Refining a minibinder against a DUF2769 domain-containing protein

The starting design was an 87-residue minibinder that laid its first and third helices against a DUF2769 domain-containing protein from Lactobacillales. All structures and binding changes described here were computed, not observed in experiments.

Target sequence: MSCKTCERLEALASQDVLESIEEQLSLETDLASNELKEKRLIICESCPFFQNQTCIKCGCYAMFRASLEYKKCPIDKW

Starting binder: HRRARRRRARRQMREQYRINYRFLRQELRERGVEPPEFPENVDSPDRAFEIIVDLLERLVANGASEDEARDRRDNFRFNARILMRLL

On the binder's third helix, Arg72, Asn75 and Asn79 hydrogen-bonded to the backbone of a target loop, from Lys57 to Tyr61. Binder Ile82 and Leu86 lay against a target helix, while Asp71 and Arg85 formed salt bridges. From the first helix, Arg8 paired with target Asp16, and Gln16 met target Thr54 and Tyr61. Each new design was built from, and compared with, the best so far, called the reference.

Scoring aspartate 71 to tyrosine, asparagine 75 to leucine and arginine 85 to tyrosine suggested poorer binding. The old side chains had made salt bridges to target Arg65, Lys71 and Glu23 and hydrogen bonds to Cys58 and Arg65. Losing these was a plausible cost, although the new complex could not be placed reliably.

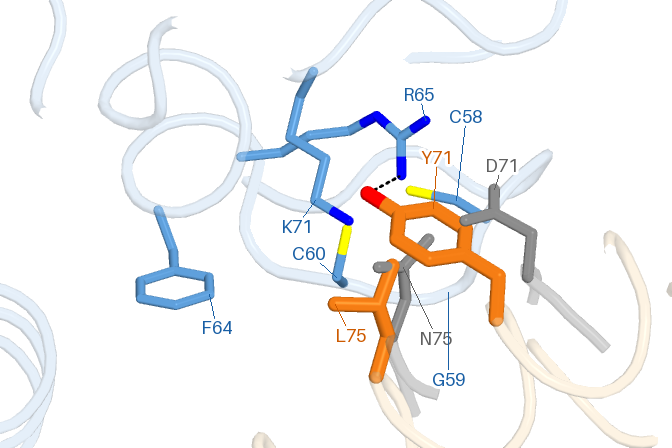
Asparagine 75 to leucine and aspartate 71 to tyrosine, with old side chains gray, new ones orange, and target residues including Cys58, Arg65 and Lys71 blue. The close-ups each come from a single predicted structure, whose polar contacts are dashed; a bond that most other predictions lack is treated as absent in the text.

Following arginine 8 to methionine, isoleucine 19 to valine and arginine 85 to lysine, the binder was expected to bind less tightly. Its placement was uncertain, but methionine could not keep the salt bridge to target Asp16, and valine offered target Asn52 less surface.

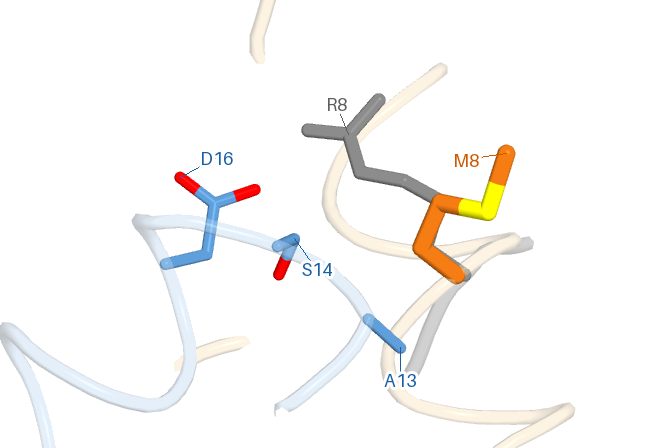
Arginine 8 to methionine, overlaid on the earlier pose, near target Ala13, Ser14 and Asp16.

For glutamate 15 to tyrosine with leucine 83 to lysine, the predicted verdict was worse binding. The original residues only grazed target Asn52 and Tyr61, and no dependable structure emerged, so the contacts left this unexplained.

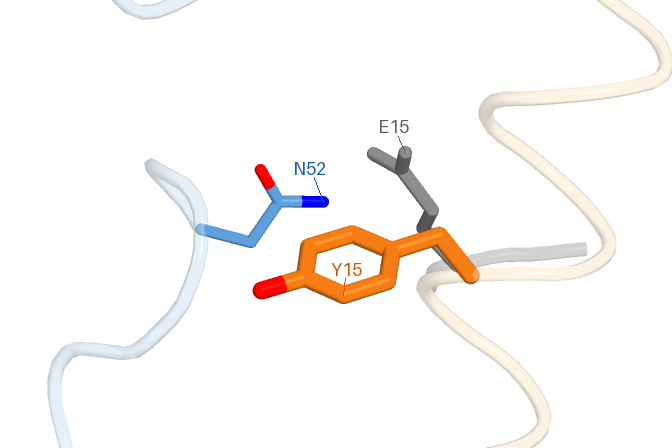
Glutamate 15 to tyrosine beside target Asn52.

The design combining glutamine 12 to glutamate, glutamine 16 to valine and arginine 72 to phenylalanine came out about level in predicted binding. Gln16 had hydrogen-bonded to target Tyr61, and Arg72 to target Lys57. The new arrangement was too uncertain to reveal any compensation, and the starting design remained the reference.

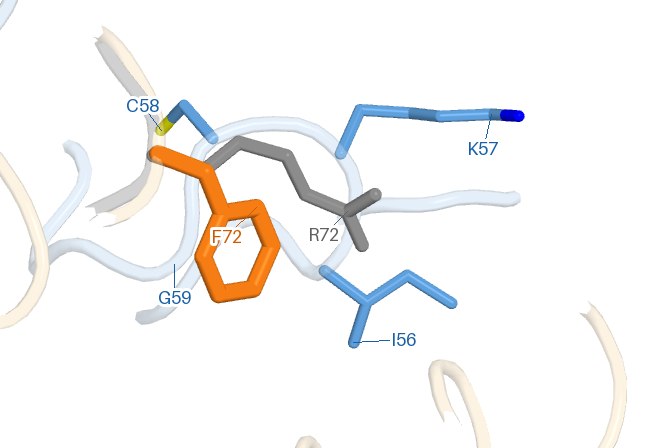
Arginine 72 to phenylalanine beside target Ile56 through Gly59.

The phenylalanine 76 to glutamine design showed far better predicted binding and became the reference. Where the ring had rested on target Gly59, the amide hydrogen-bonded to its backbone, and binder Asn20 gained a bond there too. Glycine leaves its backbone accessible, so a polar partner probably helped secure the loop in this setting.

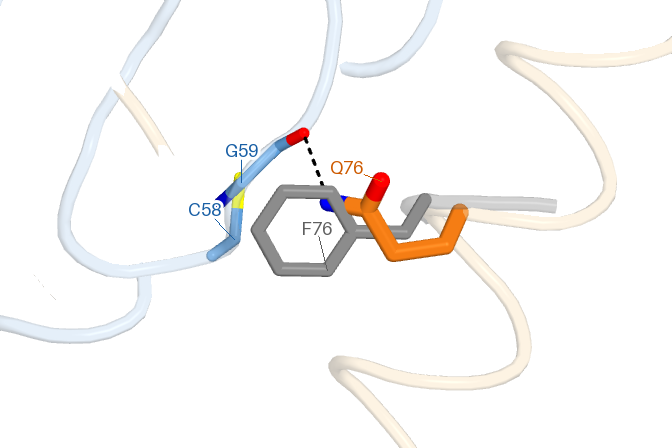
Phenylalanine 76 to glutamine beside target Cys58 and Gly59.

Scoring arginine 72 to phenylalanine with asparagine 75 to glycine suggested better binding, and both were kept. Phe72 traded a hydrogen bond for packing across target Ile56 through Gly59. Gly75 gave up bonds to target Cys58 and Arg65, while the backbones of binder Gln76 and target Gly59 became hydrogen-bonded. Removing a side chain may have let the helix settle closer.

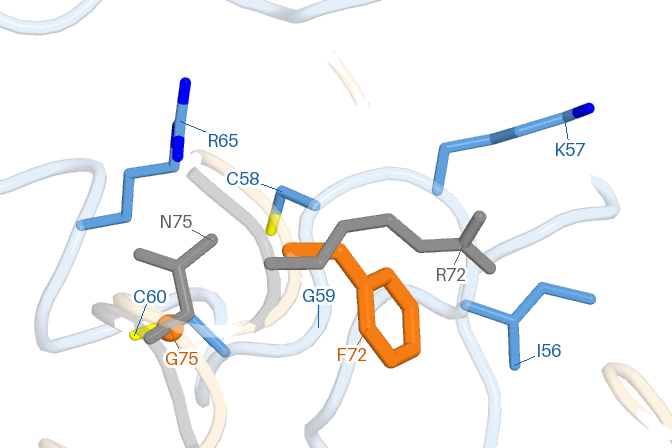
Arginine 72 to phenylalanine and asparagine 75 to glycine, with target Ile56 through Cys60 and Arg65.

After glutamine 16 to methionine, glycine 75 to leucine and leucine 83 to methionine, binding was predicted to be far weaker. No trustworthy pose resulted. Leucine may have crowded target Cys58 through Cys60, and Met16 lacked the amide that had bonded to target Tyr61.

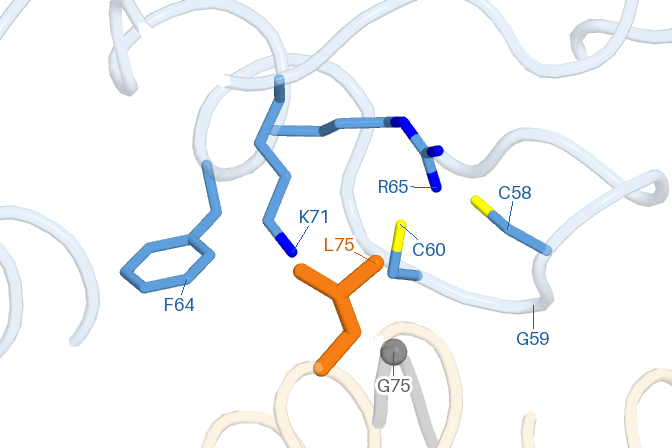
Glycine 75 to leucine near target Cys58 through Cys60, Phe64 and Arg65.

The computed verdict on glycine 75 to phenylalanine, asparagine 79 to leucine and isoleucine 82 to leucine was much worse binding. With the geometry unresolved, bulk at position 75 was again a suspect, as were the loss of Asn79's bonds to the target backbone and altered packing against target Ile21, Tyr61 and Phe64.

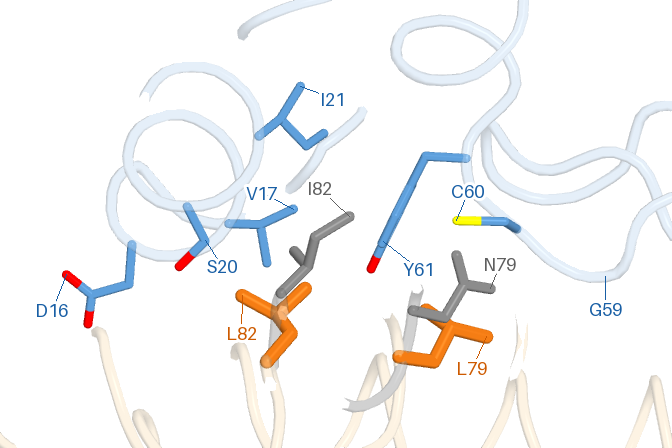
Isoleucine 82 to leucine and asparagine 79 to leucine near target Ser20, Ile21, Gly59 and Tyr61.

With arginine 8 to histidine, the upshot was poorer predicted binding. Histidine still touched target Ala13 but lost the packing on Leu12 and the salt bridge to Asp16, presumably because it was shorter and mostly uncharged.

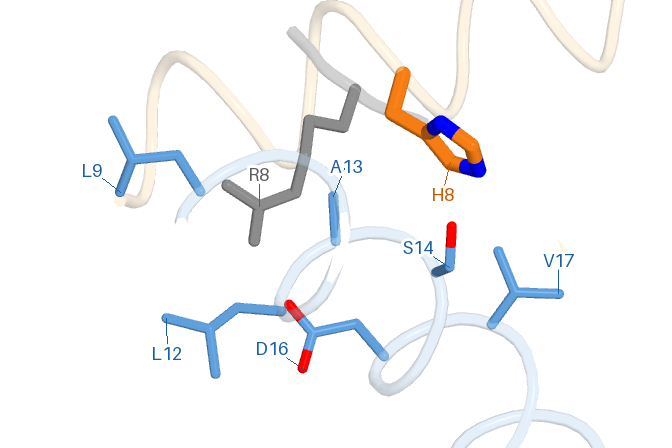
Arginine 8 to histidine near target Leu12, Ala13 and Asp16.

The phenylalanine 72 to asparagine design showed poorer modelled binding. Asparagine gained hydrogen bonds to the backbone of target Ile56 and Lys57 but packed only against Cys58, and binder Gln76 lost its side-chain bond to target Gly59. Covering the loop seemed worth more here than adding polar contacts.

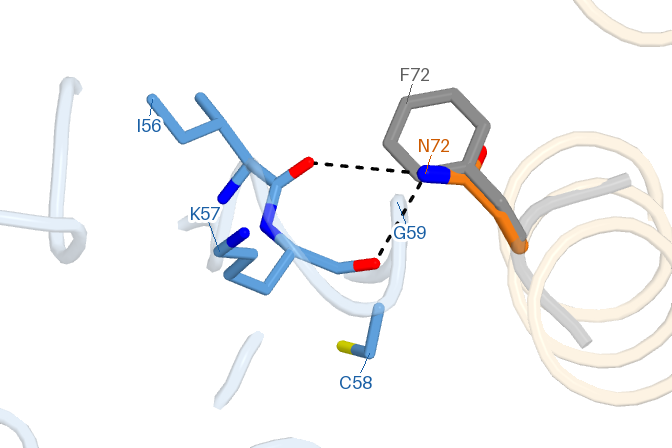
Phenylalanine 72 to asparagine beside target Ile56 through Gly59.

Scoring arginine 5 to asparagine, phenylalanine 78 to glutamine and arginine 85 to glutamine suggested better binding, making this the reference. Each amide found a hydrogen bond: Asn5 to target Asp16, Gln78 to target Gln24, and Gln85 to target Ser20. Gln78 also preserved the packing against target Phe64. Together they apparently outweighed the salt bridges lost by binder positions 8 and 85, though none could be credited alone.

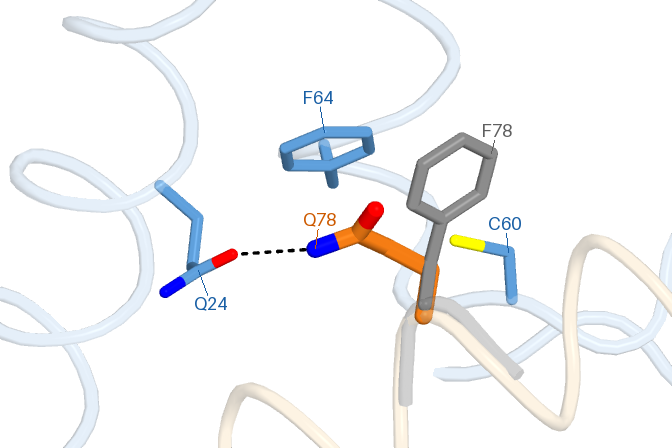
Phenylalanine 78 to glutamine among target Gln24, Cys60 and Phe64.

Following glutamine 16 to threonine and glutamine 85 to arginine, the binder was expected to hold far less tightly. The shorter threonine bonded to target Asn52 but no longer reached Thr54 or Tyr61. Arg85 exchanged the bond to target Ser20 for a salt bridge with Glu23, which evidently did not rescue the pair.

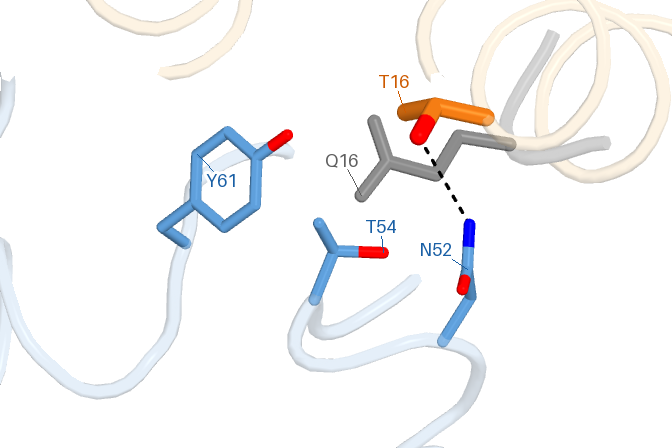
Glutamine 16 to threonine near target Asn52, Thr54 and Tyr61.

For arginine 8 to leucine, alanine 9 to serine and glutamate 15 to proline, the predicted verdict was far worse binding. Neither Leu8 nor Ser9 made lasting contact, and the first helix lost hydrogen bonds to target Ala13, Asn52 and Tyr61. Proline, lacking a backbone amide hydrogen, may also have disturbed that helix.

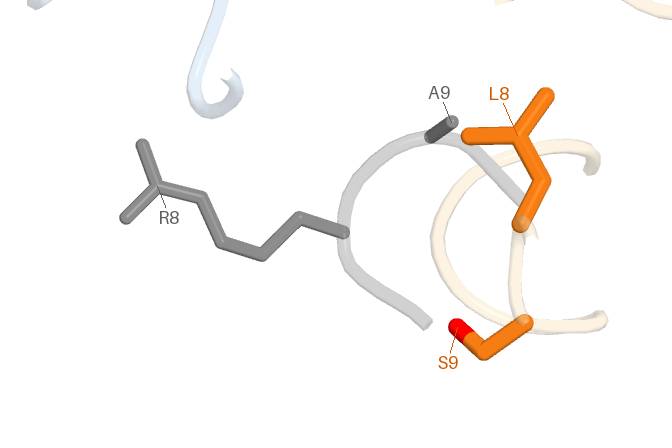
Arginine 8 to leucine and alanine 9 to serine, with the old binder overlaid on the new pose and no target residue near enough to draw.

The design with asparagine 41 to aspartate, phenylalanine 72 to arginine and glycine 75 to asparagine came out far worse in predicted binding. Position 41, in a binder loop, had no steady contact either way. The two reversions were thus the likelier cause: they restored hydrogen bonds to target Lys57, Cys58 and Arg65 but sacrificed the ring's broad packing.

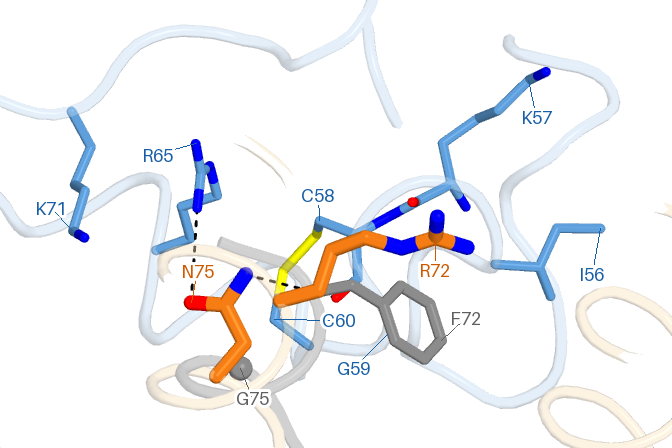
Phenylalanine 72 to arginine and glycine 75 to asparagine near target Ile56 through Cys60, Arg65 and Lys71.

The arginine 8 to lysine design showed essentially unchanged predicted binding and was not adopted. Lysine kept the packing against target Ala13 without the backbone hydrogen bond, suggesting that a long, positive side chain sufficed.

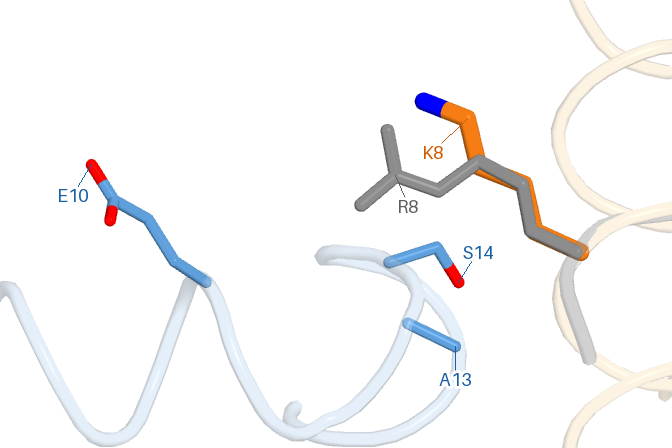
Arginine 8 to lysine near target Glu10, Ala13 and Ser14.

Scoring aspartate 46 to glutamate with glutamine 85 to arginine suggested poorer binding. Position 46, on the binder's second helix, stayed out of the interface, while Arg85 again swapped target Ser20 for Glu23. This pointed toward glutamine at 85, without excluding an indirect effect from 46.

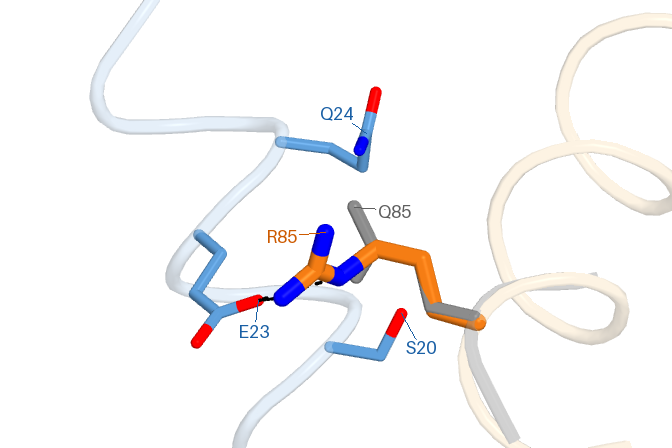
Glutamine 85 to arginine near target Ser20, Glu23 and Gln24.

Following asparagine 5 to arginine, glutamine 76 to phenylalanine and glutamine 78 to methionine, the binder was expected to bind about as tightly as the reference, which stayed in place. Side-chain hydrogen bonds to target Asp16, Gly59 and Gln24 disappeared, but Phe76 retained the backbone bond to target Gly59, Met78 kept its packing, and binder Arg8 regained its salt bridge. The value of Gln76 therefore seemed to depend on its surroundings.

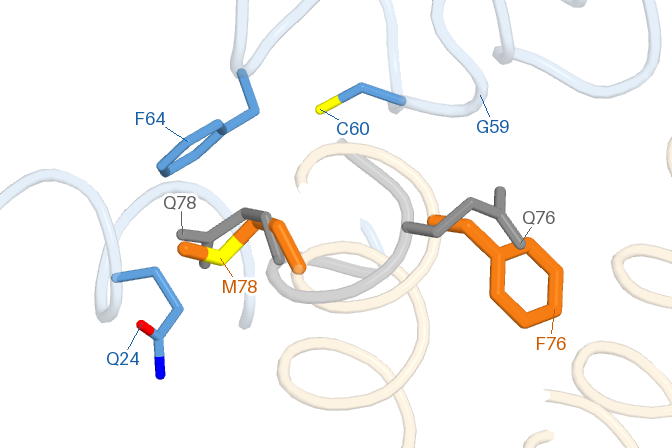
Glutamine 78 to methionine and glutamine 76 to phenylalanine near target Gln24, Gly59, Cys60 and Phe64.

The best design overall carried Asn5, Phe72, Gly75, Gln76, Gln78 and Gln85. It was predicted to bind far better than the start, through a confidently modelled interface.

Final binder: HRRANRRRARRQMREQYRINYRFLRQELRERGVEPPEFPENVDSPDRAFEIIVDLLERLVANGASEDEARDFRDGQRQNARILMQLL

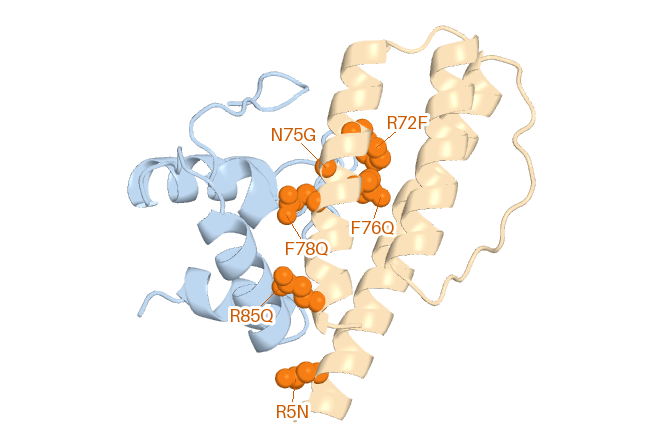
The final complex, with the target pale blue, the binder pale orange and side chains that differ from the start as orange spheres.

The predictions favored a third helix fitted closely to the target loop from Ile56 to Tyr61, with an aromatic ring at binder position 72, glycine at 75 and a hydrogen bond from 76 to the backbone of target Gly59. Glutamine at 76 gave the only gain traced to a single replacement, though phenylalanine was later tolerated alongside other changes. Neutral amides at 5, 78 and 85 were favored as a group, with Gln85 the best supported, and position 8 suited arginine or lysine. Binder Gln16, Asp71, Asn79 and Ile82 supplied polar reach, negative charge, backbone bonding and hydrophobic packing respectively, although none was tested alone.

The predictions disfavored histidine at 8 and asparagine at 72, along with combinations that put bulk at 75, proline in the first helix or arginine back at 85. An added hydrogen bond or salt bridge had to be weighed against the contacts it displaced.